# Shaping a minibinder for an AsnC-type protein

The target is an HTH AsnC-type domain-containing protein from Pseudomonadota. Its binding site combines a strand, an adjoining loop and a largely hydrophobic helical face.

Target sequence: MDEYDRKILSVLSIEGRISMTALGERVGLSKTPVTARVKRLEEEGVITGYRATLSASKLGVEHIAFLEVKLSDTREKALDAFNQAVRAIPEVEACHMIAGGFDYLIKVRTSDIFAYRQVLGEQLSRLPNVASTSTYISMQSVVDTAPIDL

Starting binder, 72 residues: DEKFWEALNRLYLEFKKIVDPNPNLKAAIYFEPGDFDNVSEVQVLMYYDGILTIYTYRFEDGELILVSEEEQ

In silico complex, binder last:
Amino acid sequence: MDEYDRKILSVLSIEGRISMTALGERVGLSKTPVTARVKRLEEEGVITGYRATLSASKLGVEHIAFLEVKLSDTREKALDAFNQAVRAIPEVEACHMIAGGFDYLIKVRTSDIFAYRQVLGEQLSRLPNVASTSTYISMQSVVDTAPIDL
Amino acid sequence: DEKFWEALNRLYLEFKKIVDPNPNLKAAIYFEPGDFDNVSEVQVLMYYDGILTIYTYRFEDGELILVSEEEQ
């Protein structure tokens, strides 16, 4: 990873639709070597993909809740079952295992509190081995760069 | 049960009116057990200028009623 690669990644992280010619101009390479570098970074898995960044506001999905989950069973098999099940919930934007007074912190994105209620009651409550949960409803997103999946 | 979520939505919208125009205010609504059982208590956590204020509401007869306001 050299300085050309780092600058290429920096530009692409913001302008994913930039042409190879324009990218080359930005980083000080002609089209051929910059294209080769981008291809290599993709093949090596440094660039994992390209996607549109979406407005939660204009899509009507600004409601964020954080759910603390305590499991009744934290043995490896129970954790694996929980991890598999939580991956299947599309409204779950992030789920992290936590060492502390609870076992998981889950970020849930919905259109409003009523949609959150539906996800909580129909999907989150059915996750395996849940003993208790606590909800924090976010009132303000100061920084949130998470991808929105539709 | 539906009355709780309606009252919670009203509380949420009330605090949004305070928070949205004030970028230096930080707030969250907290409740437990917030998922599967009857929820009897909701807290609004407000942070401004180094001071955390906790507003505690009790759910009674279809309404969230303010029962305390404490600074940390």
């Amino acid at each position: 990873m050299d300085e050309y690669d780092r600058k290429i990644l920096s530009v692409l992280s913001i302008e994913g639709r930039i042409s190879m010619t324009a990218l080359g101009e930005r980083v000080g390479l002609s089209k051929t070597p910059v294209t080769a570098r981008v291809k290599r970074l993709e093949e090596e898995g440094v660039i994992t993909g390209y996607r549109a960044t979406l407005s939660a506001s204009k899509l009507g999905v600004e409601h964020i809740a954080f759910l603390e989950v305590k499991l009744s069973d934290t043995r490896e098999k129970a954790l694996d079952a929980f991890n598999q099940a939580v991956r299947a919930i599309p409204e779950v934007e992030a789920c992290h295992m936590i060492a502390g007074g609870f076992d998981y912190l889950i970020k849930v994105r919905t259109s409003d509190i009523f949609a959150y209620r539906q996800v909580l009651g129909e999907q989150l409550s059915r996750l395996p081995n849940v003993a208790s949960t606590s909800t924090y409803i976010s009132m303000q997103s100061v920084v949130d760069t998470a991808p929105i999946d539709l | 049960d539906e009355k709780f979520w309606e009252a919670l939505n009203r509380l949420y919208l009330e605090f949004k009116k305070i928070v949205d125009p004030n970028p230096n205010l930080k707030a969250a609504i907290y409740f437990e057990p917030g998922d599967f059982d009857n929820v009897s208590e909701v807290q609004v956590l407000m942070y401004y200028d180094g001071i955390l204020t906790i507003y505690t509401y009790r759910f009674e007869d279809g309404e969230l009623i303010l029962v305390s306001e404490e600074e940390q």

All structures and changes in binding are computed, and none is confirmed by measurement. Below, His63 and residues numbered above 100 belong to the target, and all others to the binder. Each candidate modifies the running best, initially the starting binder, and substitutions carry forward only where stated.

## Q43R

Problem: Gln43, in the binder's second strand, has no stable target contact. Does Q43R represent a predicted improvement in binding?

Solution: No, it is neither better nor worse. Arginine also makes no lasting contact.

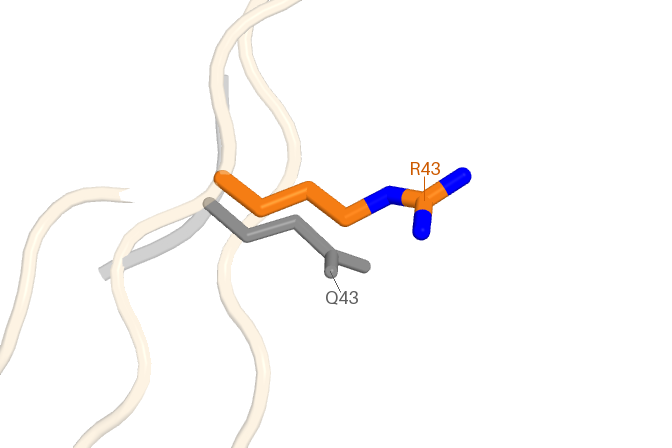
Q43R has no target residue near enough to draw; close-ups show old side chains gray, new ones orange and target residues blue. These views use one predicted model apiece and draw its polar contacts as dashes; some don't hold up in repeat predictions, and the text doesn't count them.

## P33S

Problem: Pro33, in the loop after the first strand, grazes Thr133. Is P33S predicted to bind more strongly?

Solution: Yes, far more strongly, and it becomes the running best. Ser33 hydrogen-bonds with the backbones and side chains of Thr133 and Thr135, while Tyr30 gains a bond to Ser134. Serine's backbone NH and hydroxyl, both absent from proline, probably extend the pairing with the target strand.

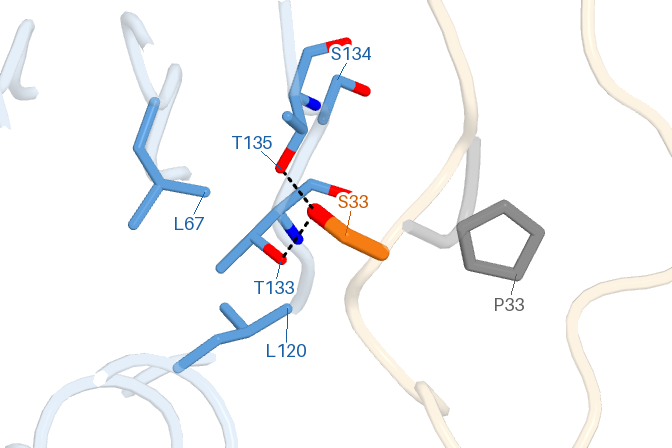
P33S beside target Thr133, Ser134 and Thr135.

## E32Q

Problem: Glu32, in the first strand, brushes Thr133 and Ser134. Can you tell whether E32Q improves predicted affinity?

Solution: Predicted affinity is steady. Glutamine touches both just as lightly, suggesting that the charge matters little.

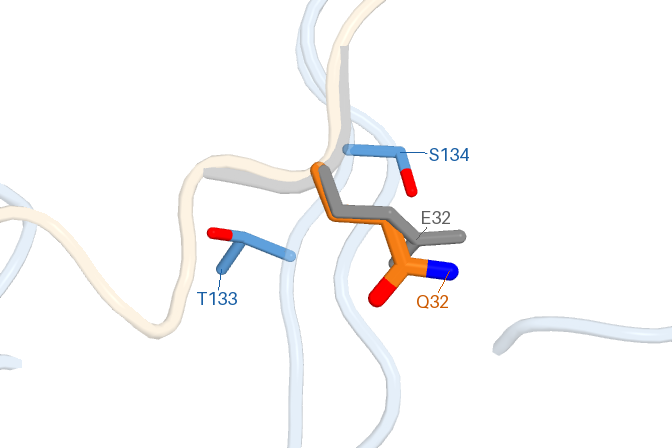
E32Q beside target Thr133 and Ser134.

## F36N

Problem: Loop residue Phe36 rests against Leu120 and Gly121. Does F36N bind less well than the running best in the model?

Solution: Yes, less well. Asn36 holds no contact, and Ser33 loses several hydrogen bonds. A small polar group probably suits this hydrophobic patch poorly.

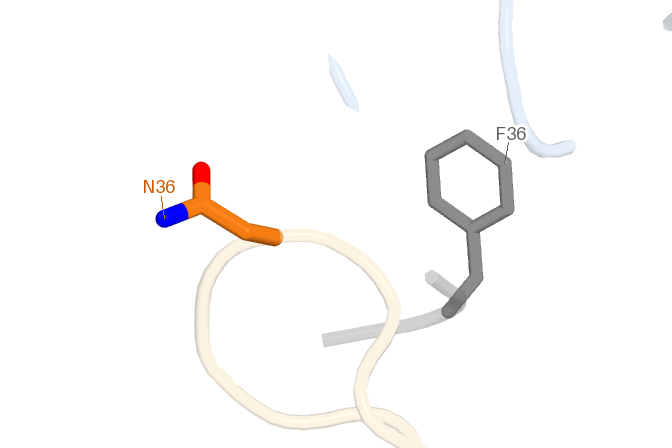
F36N, with the old binder overlaid on the new pose and no target residue near enough to draw.

## Y12L+Y30V+S33T

Problem: Tyr12, in the first helix, touches His63, Ile113, Ile137 and Met139. Strand residue Tyr30 contacts Ser134 and Tyr136, and Ser33 bonds to Thr133 and Thr135. Would Y12L+Y30V+S33T be expected to bind less well than the running best?

Solution: Yes, far less well, and no reliable binding arrangement emerges. Three interface positions change together, so none can be blamed alone.

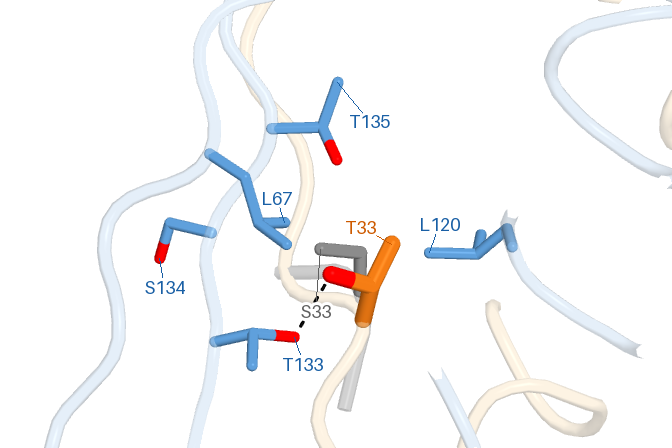
S33T beside target Thr133, Ser134 and Thr135.

## N9V+E32L+F36W

Problem: Helix residue Asn9 meets Phe114, Glu32 skims Thr133 and Ser134, and Phe36 contacts Leu120 and Gly121. Does N9V+E32L+F36W represent a predicted improvement?

Solution: No, a large regression. The binder cannot be placed with confidence, leaving the cause unresolved.

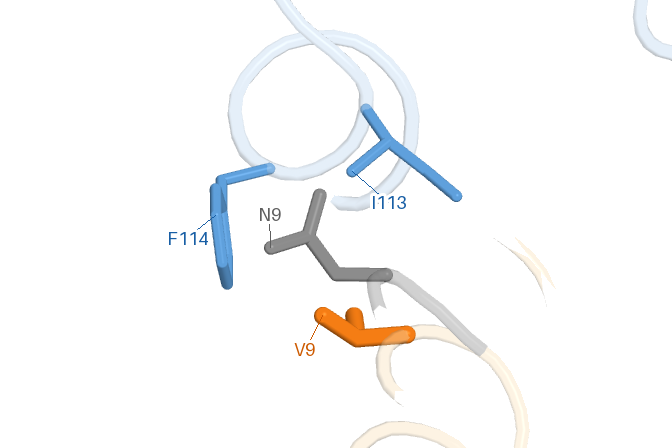
N9V beside target Ile113 and Phe114.

## K16M

Problem: Helix residue Lys16 lies against Met139 and hydrogen-bonds to its backbone. Is K16M predicted to bind more strongly?

Solution: No, it appears comparable. Met16 keeps the packing without the bond. Ser33 and Gly34 each lose a bond too, perhaps offset by wider Phe36 contacts.

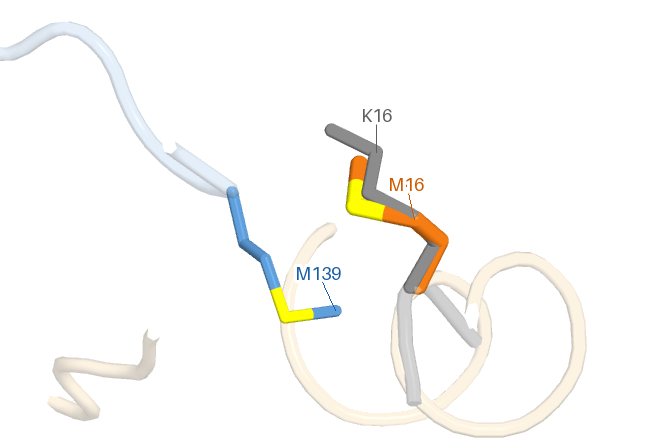
K16M beside target Met139.

## W5E

Problem: Helix residue Trp5 covers Ile113, Phe114, Arg117 and Leu120. Can you tell whether W5E improves predicted affinity?

Solution: Predicted affinity drops. Glu5 keeps Phe114 and forms a salt bridge with Arg117, but loses Ile113 and Leu120. The charge pair apparently cannot replace tryptophan's broad nonpolar surface.

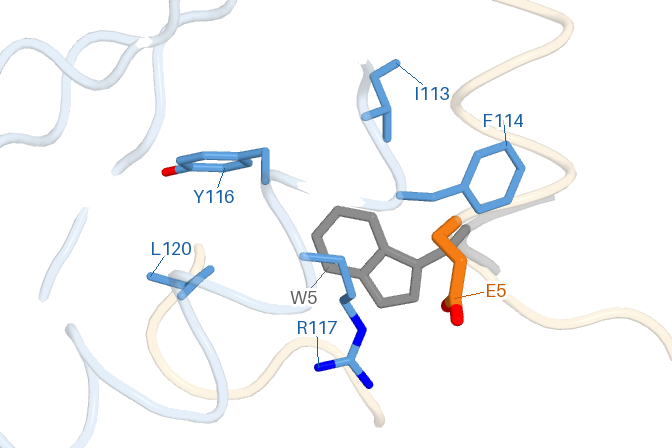
W5E beside target Ile113, Phe114, Arg117 and Leu120.

## F31L

Problem: Strand residue Phe31 pairs with the Thr135 backbone and sits against Thr135 and Ile137. Does F31L bind less well than the running best in the model?

Solution: Yes, less well. Leucine keeps the Thr135 contacts but misses Ile137, and Ser33 loses hydrogen bonds. The ring may help seat this segment.

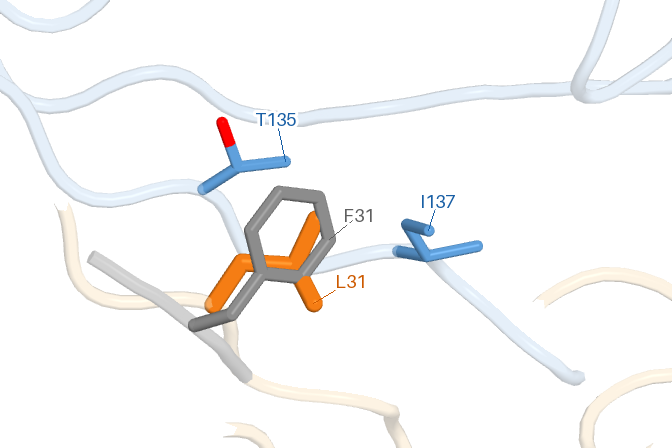
F31L beside target Thr135 and Ile137.

## F36I

Problem: Phe36 reaches from its loop to Leu120 and Gly121. Would F36I be expected to bind less well than the running best?

Solution: No, it is expected to bind better, and it carries forward. Ile36 meets Arg117 and Leu120, although Trp5 loses Leu120. Isoleucine stays hydrophobic, unlike asparagine, and may fit more easily than phenylalanine.

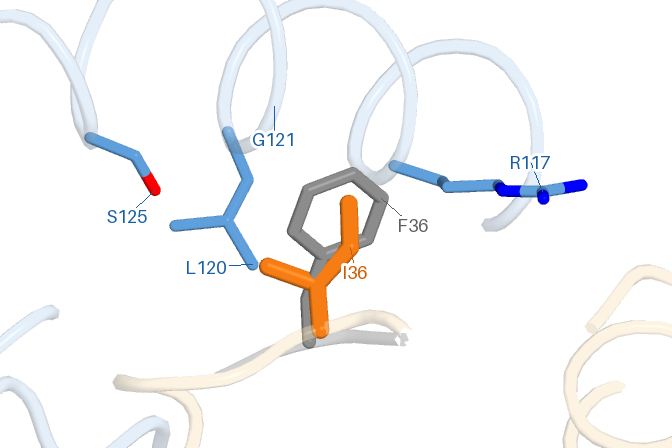
F36I beside target Arg117, Leu120 and Gly121.

## W5Y

Problem: Trp5 now spans Ile113, Phe114 and Arg117. Does W5Y represent a predicted improvement?

Solution: No, a regression. Tyr5 retains Phe114 and Arg117 but loses Ile113, and Tyr12 leaves His63. The smaller ring probably covers too little of the target helix.

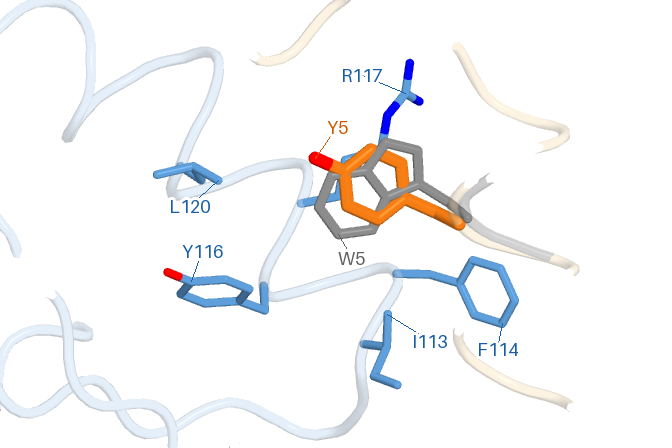
W5Y beside target Ile113, Phe114 and Arg117.

## E6S

Problem: Helix residue Glu6 leans on Phe114. Is E6S predicted to bind more strongly?

Solution: No, it appears comparable. Serine scarcely reaches Phe114, suggesting that glutamate's contact contributes little.

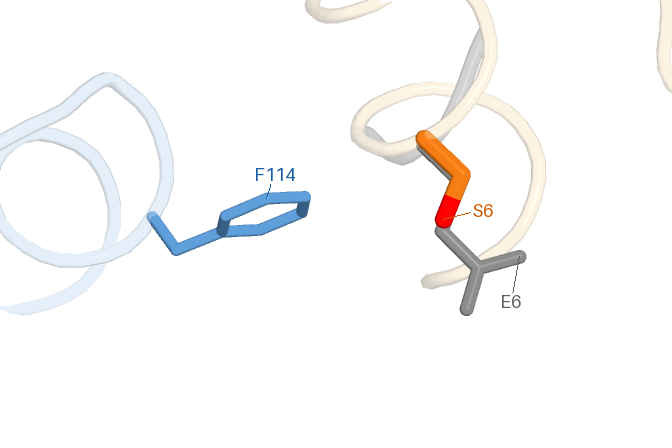
E6S beside target Phe114.

## F31T

Problem: Phe31 bonds to the Thr135 backbone and contacts Thr135 and Ile137. Can you tell whether F31T improves predicted affinity?

Solution: Predicted affinity drops sharply, with no dependable placement of the binder. Threonine generally suits strands, so the likelier problem, as with leucine, is the missing ring.

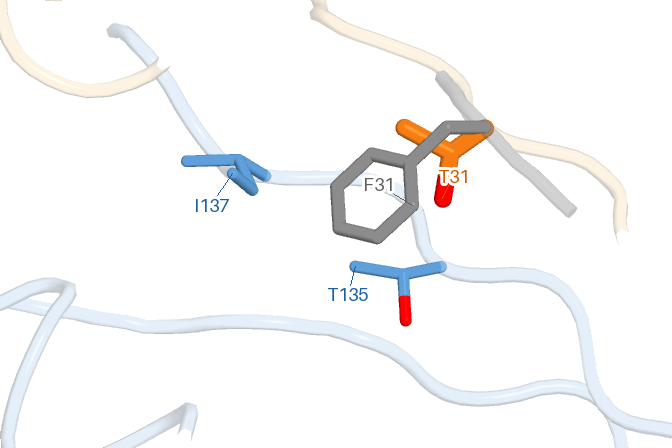
F31T beside target Thr135 and Ile137.

## L8V

Problem: Helix residue Leu8 touches Ile113. Does L8V bind less well than the running best in the model?

Solution: Yes, far less well. Val8 still touches Ile113, but Tyr12 loses His63 and Ile113, while Asn9 gains Ile113 and Phe15 gains Met139. Valine, shorter and less suited to helices, may shift how this helix sits.

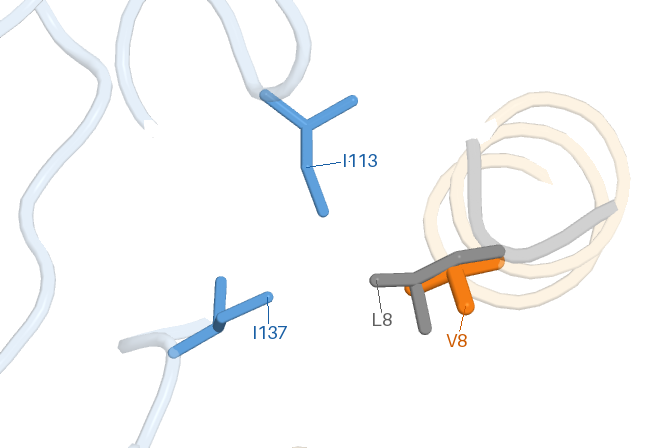
L8V beside target Ile113 and Ile137.

## E6V+E32D+L45P

Problem: Glu6 contacts Phe114, Glu32 now hydrogen-bonds to Ser134, and second-strand Leu45 has no regular target partner. Would E6V+E32D+L45P be expected to bind less well than the running best?

Solution: No, about as well. Val6 keeps Phe114, Asp32 only grazes Thr133 and Ser134, and Pro45 stays off the interface. Their effects may be small or may cancel.

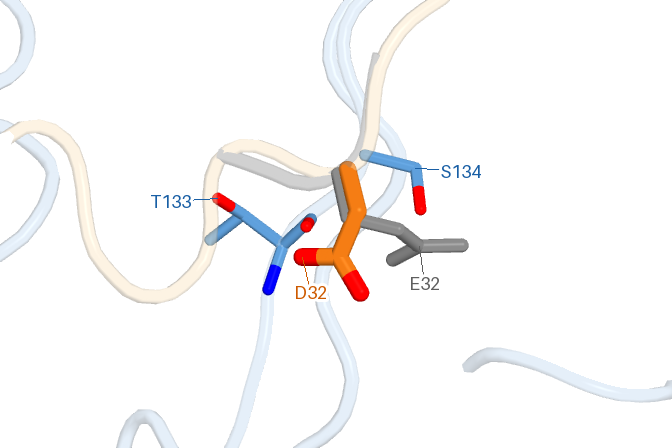
E32D beside target Thr133 and Ser134.

## E6Y+A28V+E32D

Problem: Glu6 meets Phe114, first-strand Ala28 brushes Ile137 and Met139, and Glu32 bonds to Ser134. Does E6Y+A28V+E32D represent a predicted improvement?

Solution: Yes, an improvement, and all three carry forward. Tyr6 rests on Phe114 and Val28 reaches Tyr136, while Asp32 gives up the bond. Added packing against these aromatic residues may explain the gain, but no substitution is tested alone.

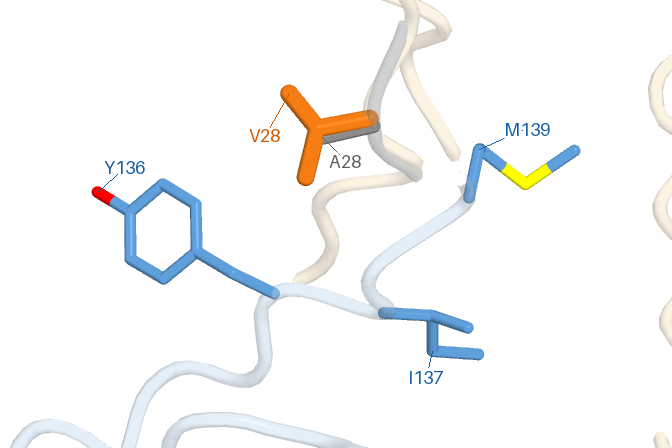
A28V beside target Tyr136, Ile137 and Met139.

## G34T

Problem: Loop residue Gly34 hydrogen-bonds to Thr133 through its backbone. Is G34T predicted to bind more strongly?

Solution: Yes, it appears stronger, and it becomes the running best. Thr34 keeps those bonds, adds one to the Thr133 backbone and touches Ser132. Its side chain probably secures the end of the strand pairing.

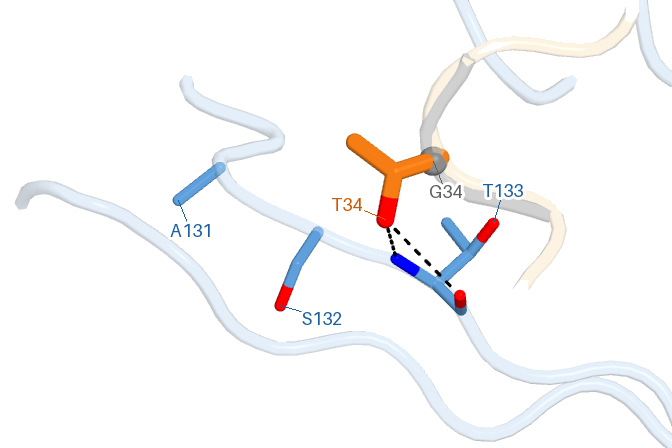
G34T beside target Ala131, Ser132 and Thr133.

## K26D

Problem: Lys26, in the first strand, hardly reaches Gln140. Can you tell whether K26D improves predicted affinity?

Solution: Predicted affinity improves, and the substitution is kept. Asp26 also just grazes Gln140, while Val19 gains Met139 and Phe31 loses Ile137. These contacts do not explain the gain.

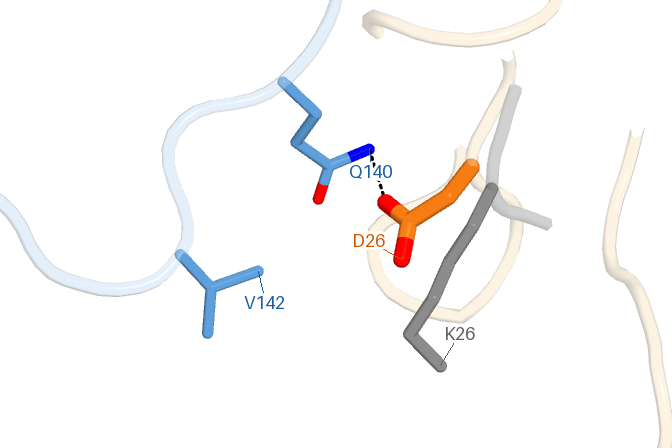
K26D beside target Gln140 and Val142.

## The overall best

The best design carries E6Y+K26D+A28V+E32D+P33S+G34T+F36I. It is predicted to bind far better than the starting binder, with a confidently modelled interface.

Final sequence: DEKFWYALNRLYLEFKKIVDPNPNLDAVIYFDSTDIDNVSEVQVLMYYDGILTIYTYRFEDGELILVSEEEQ

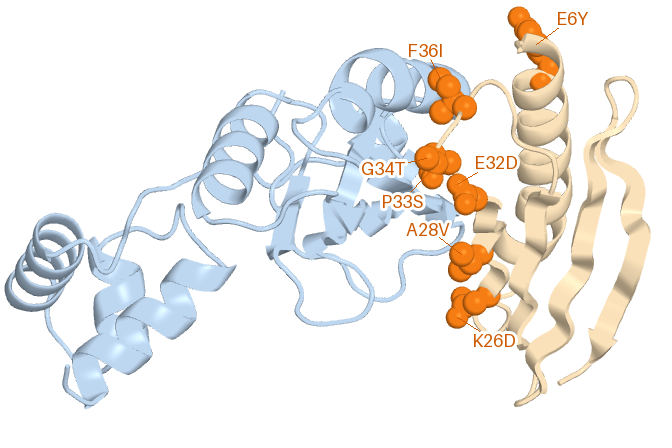
The final complex, with the target pale blue, the binder pale orange and substituted side chains as orange spheres.

## What this target wants

The predictions favor a binder strand that pairs with the target's backbone through positions 29 and 31, with phenylalanine at 31. Small hydroxyl-bearing residues, Ser33 and Thr34, continue the hydrogen bonding around Thr133.

They also favor large hydrophobic side chains against the target helix: tryptophan at 5, leucine at 8 and isoleucine at 36. Tyr12 and Tyr30 make broad contacts, and Tyr6 and Val28 meet target rings, though their individual contributions are untested. Aspartate is preferred to lysine at 26, for unclear reasons. Positions 6, 16, 32 and 43 tolerate some variation.

The predictions argue against proline at 33, asparagine at 36 and smaller side chains at 5, 8 or 31, even when the replacement offers a salt bridge.